# Side-chain substitutions in a minibinder against a DUF4304 protein

The target is a DUF4304 domain-containing protein from Bacteroides.

Target sequence: MKELRKKVMLLLGERLLEFGFKKKVLNTFVRQLDDNRIQNIGFTIANCGQKYSFYLNPVIGVAYKNVNRLSAQLNNALPFKYPEYVYATISTPLGYLMPENTFKEWKFSNQENVEKEVNSMADAIIEYGLPYLNEFSDEDNLVYGLECDKFHIGEVKYDLLPIFYYLRGNNERALQCIENAIKMLGQVHSQEDYEILERLAADNGELYALDNKSLNAYMIFVENFKRMIEMKSCKGEVLQ

Starting binder sequence: SLKEEVKKAIKENPSELMDVFQGKKPYTVKTFLKDVSLEAKKFIVKIANENIDEIFELLDESNDPEELVELLIKLLEKE

Predicted complex (target, then binder):
Amino acid sequence: MKELRKKVMLLLGERLLEFGFKKKVLNTFVRQLDDNRIQNIGFTIANCGQKYSFYLNPVIGVAYKNVNRLSAQLNNALPFKYPEYVYATISTPLGYLMPENTFKEWKFSNQENVEKEVNSMADAIIEYGLPYLNEFSDEDNLVYGLECDKFHIGEVKYDLLPIFYYLRGNNERALQCIENAIKMLGQVHSQEDYEILERLAADNGELYALDNKSLNAYMIFVENFKRMIEMKSCKGEVLQ
Amino acid sequence: SLKEEVKKAIKENPSELMDVFQGKKPYTVKTFLKDVSLEAKKFIVKIANENIDEIFELLDESNDPEELVELLIKLLEKE
């Protein structure tokens, strides 16, 4: 198993090196574009209880280091020290970039042509993965995609958009994104739901509450974000 | 004790620890080992940071969360 996996990663690395990707720790292939932007090709690995075979699902991602660092700070991240190229700002499994638009994995075993299967996976990464990496390594394309909900990342977009606008010096638009996110996350429960709880509390003499974990978690980000903006304002300086 | 709480947390959360150390799951105060005390979370992060190269070397060669747990327990007992 370990020898087969090493062979697969070596063969894949030979195919991806032509495009400037280098294998790093955690079986991640990395192409650094500049001091801030990193493209990564990672994998989920499964053996499904099989001793002599395993499956790879490529995951294609772009990392903006300044965005990731600030997002972690504003969400009270623990100071865990791991490579900046492992955690993508935006990512997707490769299969959703292919015409089939579904989960896709490749199986490897010593009883099959390993090189052929590696080349099949590499061809798919090159044809469908690289265009995604190149498109969203352009920040304007990424911000536009977030605004149009093109990434289907759910609530994660509500952290990212305010940060992108803040880093561009547009606090007003960042705060507008935050207010919209609060509104959207608050719509999980209707006014009727709250009125039902108020009636139950009155009838039973007990307090009931609707749990809105998404909004509660987001309010941590919101409070930290507003504090950050307030602290800069109190310094009385204009940062260029 | 803090060391006993940390040991329990590591043993009870092999898959989450694997996902977090692989960068697949968040490591914020709210999401990382949410039923574990803040001090225990900080201690796990401290041990991980002090031994990060050895942990990543294991993760590069293994997909078994129980091997990660065994390494973390070994590292914890050196503290």

All structures and effects on binding described here come from computation, not measurement.

## Candidate 1: E61V

In silico, E61V should leave affinity for the target about where it is. In binder helix 3, E61 only grazes the target's K2 and R5. Valine gives up the charge, rests against K2 and hydrogen-bonds to R5 through its backbone. Elsewhere, binder V29 and K30 lose contacts, which may offset these gains. The starting design remains the reference, the best design so far and the basis for the next candidate.

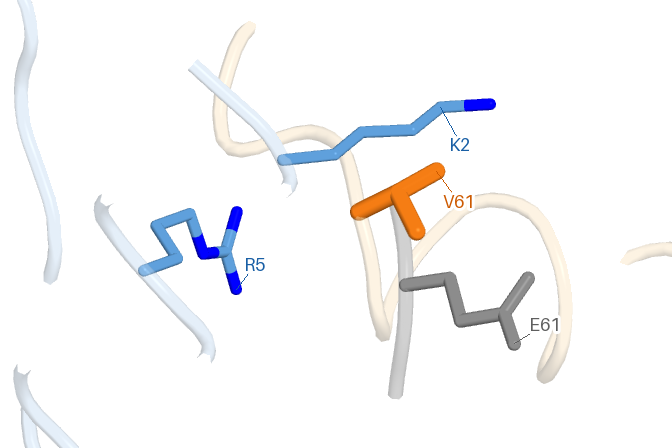
E61V beside target K2 and R5, with the old side chain in gray, the new one in orange and target residues in blue. The close-ups each come from a single predicted structure, whose polar contacts are dashed; the description keeps to bonds found in a majority of the models.

## Candidate 2: V20M

The substitution here is V20M, and predicted binding holds. V20, in binder helix 2, has no lasting contact with the target. The longer methionine reaches target F80, and its backbone hydrogen-bonds to target Y82. These added contacts bring no clear advantage, so the reference stays.

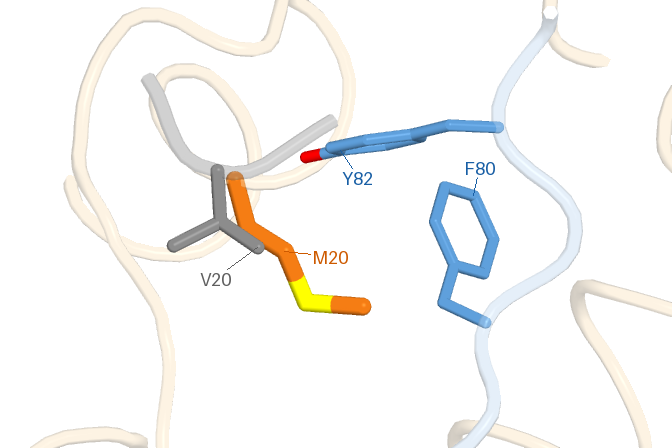
V20M with target F80 and Y82.

## Candidate 3: G23S, K30M and V45Y

Following G23S, K30M and V45Y, the binder is expected to bind far more weakly. In the reference, G23 lies at the fringe of target Y82, V86 and Y87, K30 leans on target I220, and V45 fits against target L78, P79 and F80. The variant cannot be placed reliably on the target, so its contacts are unknown. Tyrosine may be too bulky for the space valine fills, but the three effects cannot be separated, and none of the changes is kept.

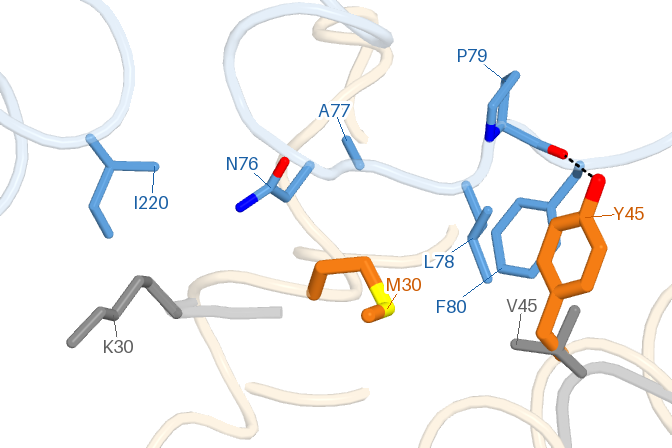
V45Y and K30M with target N76, A77, L78, P79, F80 and I220.

## Candidate 4: L38E and F56I

In models of the complex, the L38E and F56I variant binds far more favorably than the reference. Both positions lie in helix 3. L38 skims target L78, whereas E38 makes no stable contact. I56 keeps the phenylalanine's packing against target V25, L26 and Y82 but no longer reaches P83.

The binder also shifts. Its V20 meets target F80, the backbone of F21 bonds to target Y82, and K24 bonds to target T28, while Y27 leaves target L78 and F80. A smaller hydrophobic residue at 56 may let helix 2 settle against the target, although L38E could also contribute. This candidate becomes the reference.

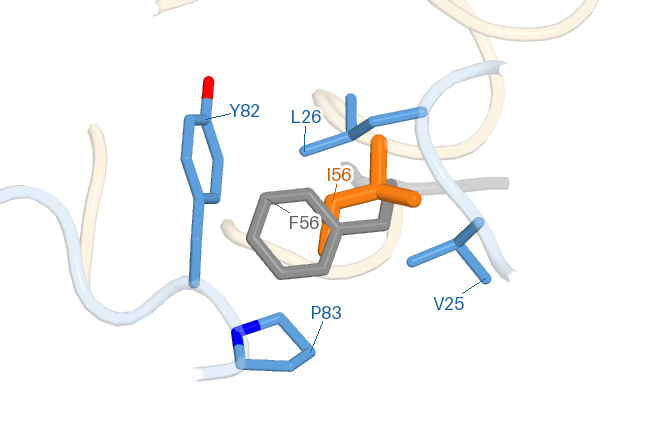
F56I with target V25, L26, Y82 and P83.

## Candidate 5: S15D, K34P and N51H

Predicted affinity after S15D, K34P and N51H stands below that of the reference. Positions 15 and 51 have no persistent target contact before or after, and proline removes the faint touch of loop residue K34 on target K213. Binder V45 gains target F80, but K24 loses target T28, V29 loses F80 and I56 loses target Y82. Proline may reshape the loop by restricting its backbone, though it is not tested alone. The reference is unchanged.

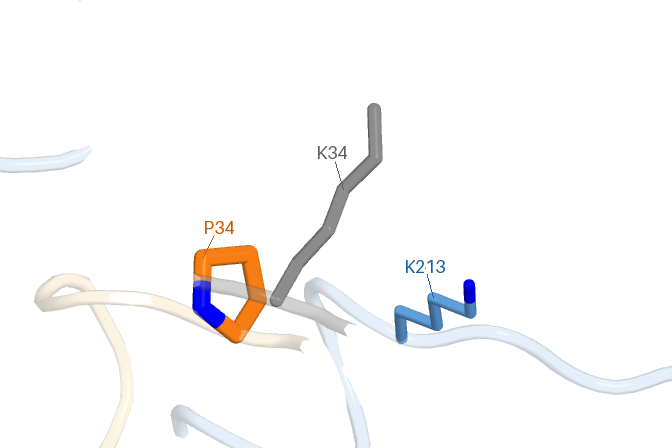
K34P with target K213.

## Candidate 6: T28Q

With T28Q in place, the binder is predicted to fall far short of the reference. Neither threonine nor glutamine at this binder loop position engages the target, so direct contacts do not explain the result. Elsewhere, binder F21 trades its hydrogen bond to target Y82 for packing, and K24 loses its bond to the target's own T28. The branched threonine may help hold the loop in shape, and it is retained.

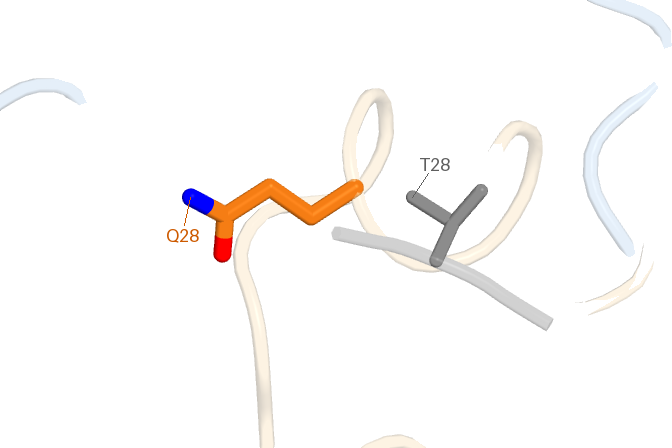
T28Q in the binder, with no target residue near enough to be drawn.

## Candidate 7: F21L and I56F

By computation, F21L with I56F should lower affinity sharply. In helix 2, F21 lies against target F80 and bonds through its backbone to target Y82, whereas leucine only packs against Y82. Restoring F56 recovers target P83, but the binder moves, and its V20 and K24 lose the contacts gained in candidate 4. Either the missing ring at 21 or the extra bulk at 56 could be responsible. Neither is carried forward.

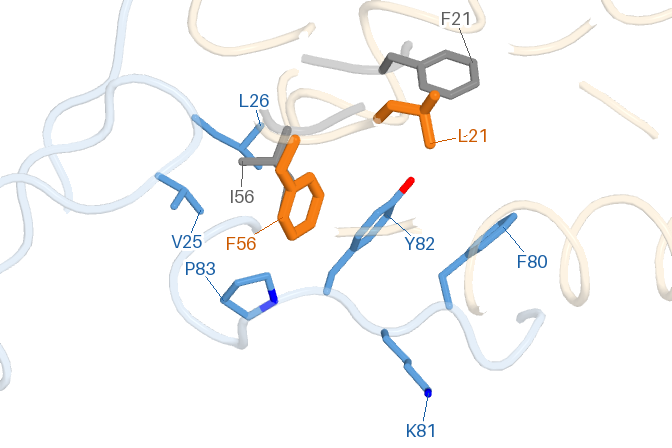
I56F and F21L with target V25, L26, F80, K81, Y82 and P83.

## Candidate 8: V20M, K24Y and P26Y

Here V20M, K24Y and P26Y come together, and modelled binding improves. The largest change in contacts is at position 24 of helix 2. Lysine touches target G42 and hydrogen-bonds to target T28 and the V86 backbone. Tyrosine instead nestles among target L26, Y82, V86 and Y87 and bonds to the L26 backbone. A ring tipped with a hydroxyl seems well suited to this largely nonpolar patch with an accessible main chain.

M20 covers target F80 as valine does, and loop position 26 exchanges a glancing contact with target V156 for one with S91. In the adjusted pose, binder V45 gains F80 and L59 gains Y82. Y24 is a plausible source of the improvement but is not isolated. All three substitutions enter the reference.

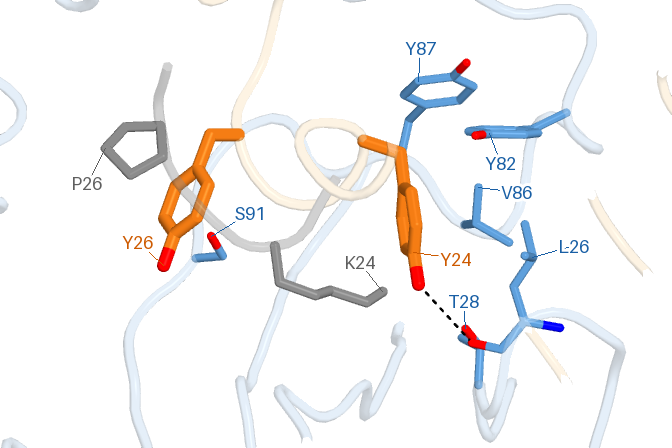
K24Y and P26Y with target L26, T28, Y82, V86, Y87 and S91, the old binder superimposed on the new pose.

## Candidate 9: D60E

Following D60E, the binder is predicted to bind about as strongly as before. D60, late in helix 3, rests on target V25 and hydrogen-bonds to the backbones of target L26 and N27. The longer glutamate keeps the V25 contact and the L26 bond, trading the N27 bond for packing against L26. Either carboxylate appears able to serve this target loop, and the reference keeps aspartate.

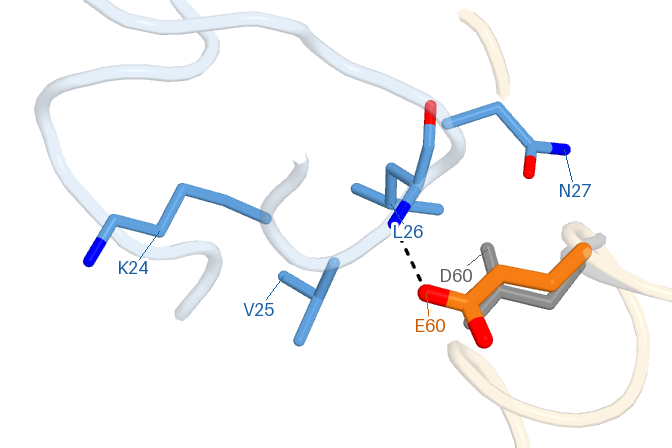
D60E with target K24, V25, L26 and N27.

## Candidate 10: Y27F

In the computed complex, the Y27F variant binds about as favorably as the reference. This binder loop residue makes no sustained target contact with or without its hydroxyl, which is consistent with the neutral result. Tyrosine stays.

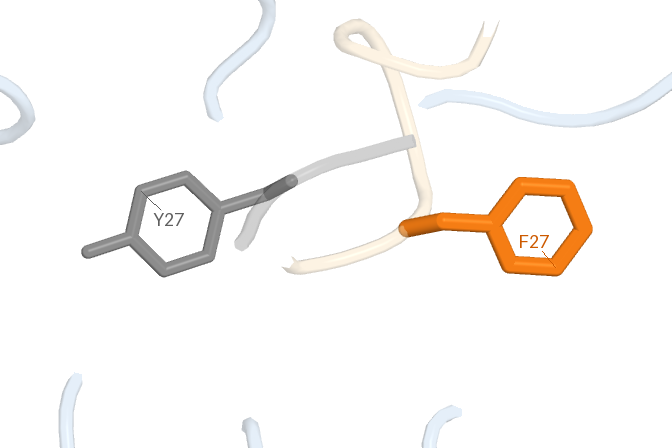
Y27F, with the old binder superimposed on the new pose and no target residue close enough to draw.

## Candidate 11: K30L, A48L and E61D

Computed affinity after K30L, A48L and E61D stands far below that of the reference. L30 loses the lysine's marginal contacts with target N75 and A217, while D61 keeps the backbone bond to target R5 and adds a salt bridge to target K2. L48 meets target F80, as alanine does, but the pose changes and binder M20 and V45 both lose that ring. Leucine may crowd its neighbors away from F80, though the grouped changes leave this uncertain. The set is dropped despite its new salt bridge.

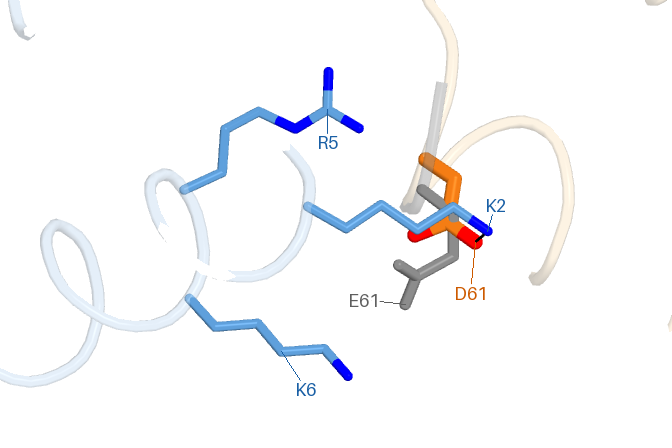
E61D with target K2, R5 and K6.

## Candidate 12: I52Q

With I52Q in place, the binder is expected to underperform the reference by a wide margin. I52, in helix 3, lies against target K81 and Y82. Glutamine retains only K81, and the loss spreads along the helix as N49 stops packing against target F80 and L59 parts from Y82. A polar amide is probably a poor replacement for branched hydrocarbon beside these rings. Isoleucine is retained.

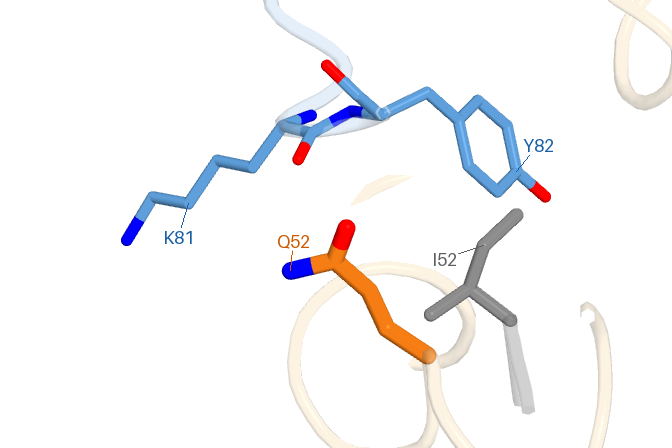
I52Q with target K81 and Y82.

## Candidate 13: F21H, K34I and N63R

In silico, F21H, K34I and N63R should greatly reduce affinity. H21 contacts target F80 and Y82 and hydrogen-bonds to the latter, while position 34 stays out of contact. Loop residue N63 touches target I45 and bonds to target R5, but arginine keeps only I45. A more polar ring beside F80, or a positive charge near R5, could account for the decline. The reference stands.

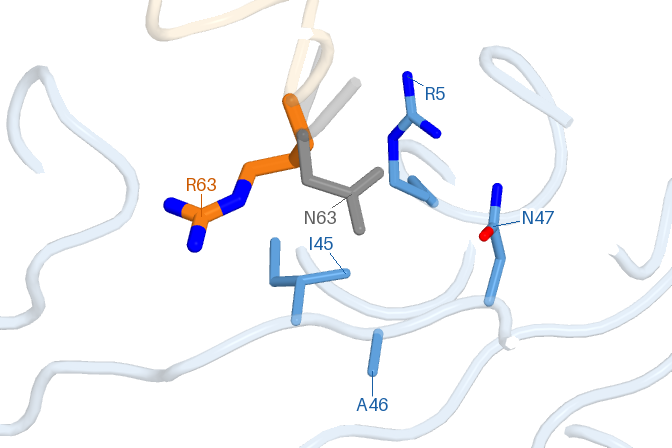
N63R with target R5, I45, A46 and N47.

## Candidate 14: V45L and D60F

The pair examined here is V45L and D60F, and predicted binding worsens greatly. In the reference, V45 sits against target L78 and F80, and D60 bonds to the target backbone at L26 and N27. No dependable arrangement emerges for the variant. A phenylalanine side chain cannot make those bonds, and leucine may overfill the valine's site, but both explanations are inferences. Neither substitution is kept.

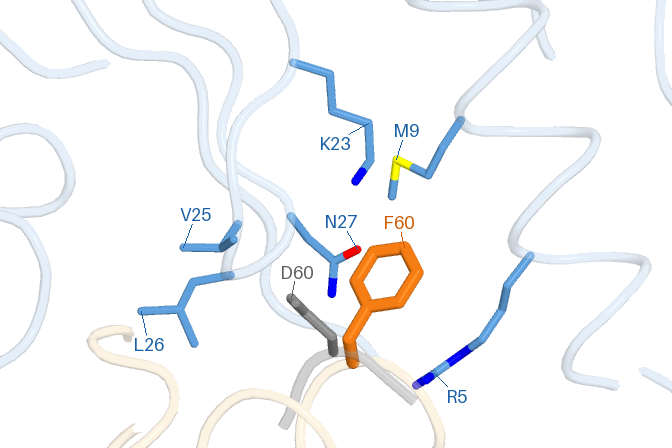
D60F with target R5, M9, K23, V25, L26 and N27, the variant superimposed on the earlier design's pose.

## Candidate 15: N63D

Following N63D, the binder is predicted to bind more strongly. Local contacts do not explain this: asparagine bonds to target R5 and packs against I45, whereas aspartate only brushes these two and target N47. The binder repositions, however, bringing its K25 onto target T44, Y27 onto target P93 and V29 onto target V156. A negative charge near R5 may favor this arrangement without forming a steady salt bridge. The candidate becomes the reference.

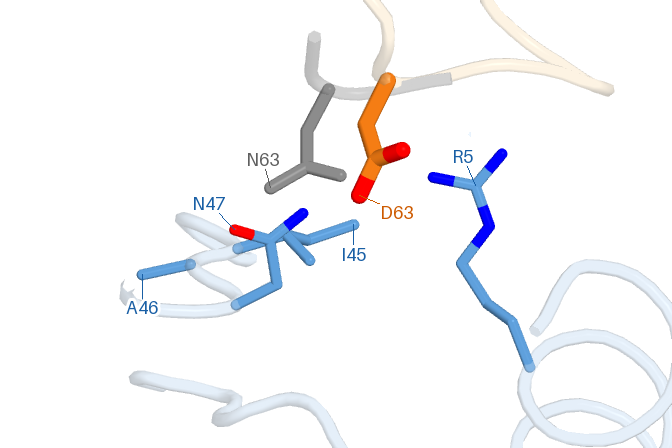
N63D with target R5, I45, A46 and N47.

## Candidate 16: S62A

In models of the complex, the S62A variant binds less favorably than the reference. Loop residue S62 is only just in touch with target K2 and R5. Alanine gains a backbone hydrogen bond to R5, and binder E61 forms a salt bridge with target K6. In helix 2, however, Y24 loses both its bond and its packing with target L26, and K25 loses its bond to the target F43 backbone. These losses seem to outweigh the local gains, and serine stays.

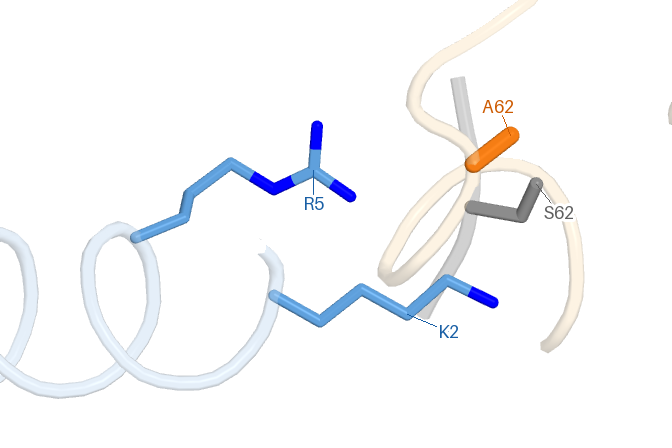
S62A with target K2 and R5.

## Candidate 17: F21L and L58H

Expected affinity after F21L and L58H stands far below that of the reference. L21 preserves the packing with target F80 and the backbone bond to target Y82, and position 58 in helix 3 holds no target contact in either form. Yet the binder shifts, and its Y24 comes away from target L26 and Y82. The effect appears indirect, perhaps through altered packing within the binder, and cannot be assigned to either substitution. Both are discarded.

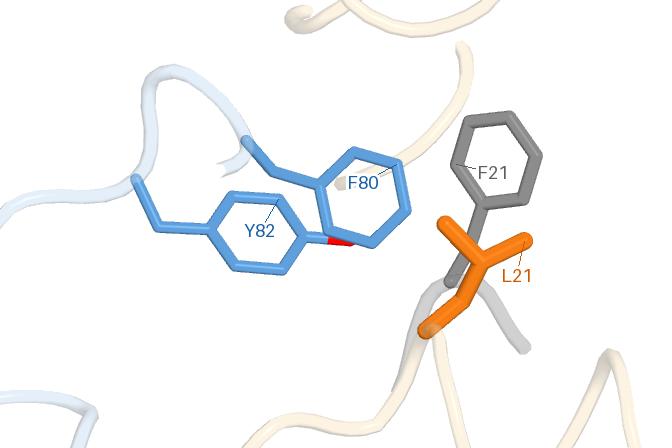
F21L with target F80 and Y82.

## The final design

The best design overall is candidate 15, which carries V20M, K24Y, P26Y, L38E, F56I and N63D. Its interface is modelled with confidence, and it is predicted to bind far better than the starting design.

Final binder sequence: SLKEEVKKAIKENPSELMDMFQGYKYYTVKTFLKDVSEEAKKFIVKIANENIDEIIELLDESDDPEELVELLIKLLEKE

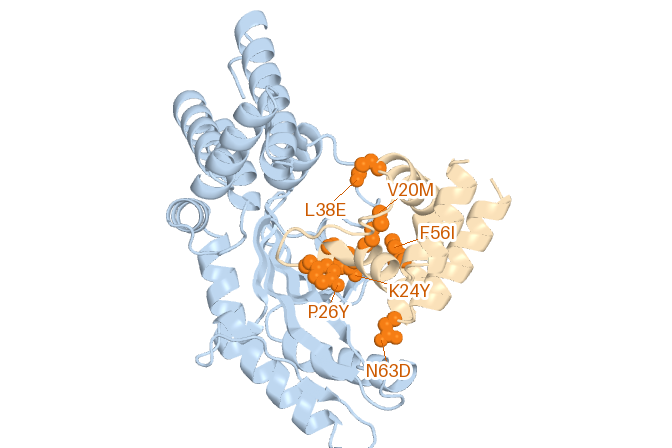
The whole final complex, with the target in pale blue, the binder in pale orange and side chains that differ from the start as orange spheres.

## What this target wants from a binder

The predictions favor close, largely hydrophobic packing by helices 2 and 3 around the target loop bearing F80 and Y82. Binder M20, F21, V45 and A48 surround F80, while I52, I56 and L59 cover Y82, the last two also reaching target L26. The best designs have phenylalanine at 21, compact residues at 45 and 48, isoleucine at 52 and 56, and a tyrosine at 24 that spans target L26, Y82, V86 and Y87. Of these preferences, only that at 52 rests on a single substitution.

Polar side chains fasten this core to the target's backbone: binder N49 at P79 and K81, K25 at F43, and an aspartate or glutamate at 60 at L26. Near target R5, the predictions prefer aspartate to asparagine at binder position 63, and serine to alanine at 62.

They argue against glutamine at binder position 52, and also at 28, even though that residue has no steady target contact. Less certainly, because the changes come in groups, they disfavor larger residues at 45 and 48, replacement of F21, phenylalanine at 56 or 60, and arginine at 63. Above all, they favor preserving the fit around target L26, F80 and Y82 over adding salt bridges at the edge of the interface.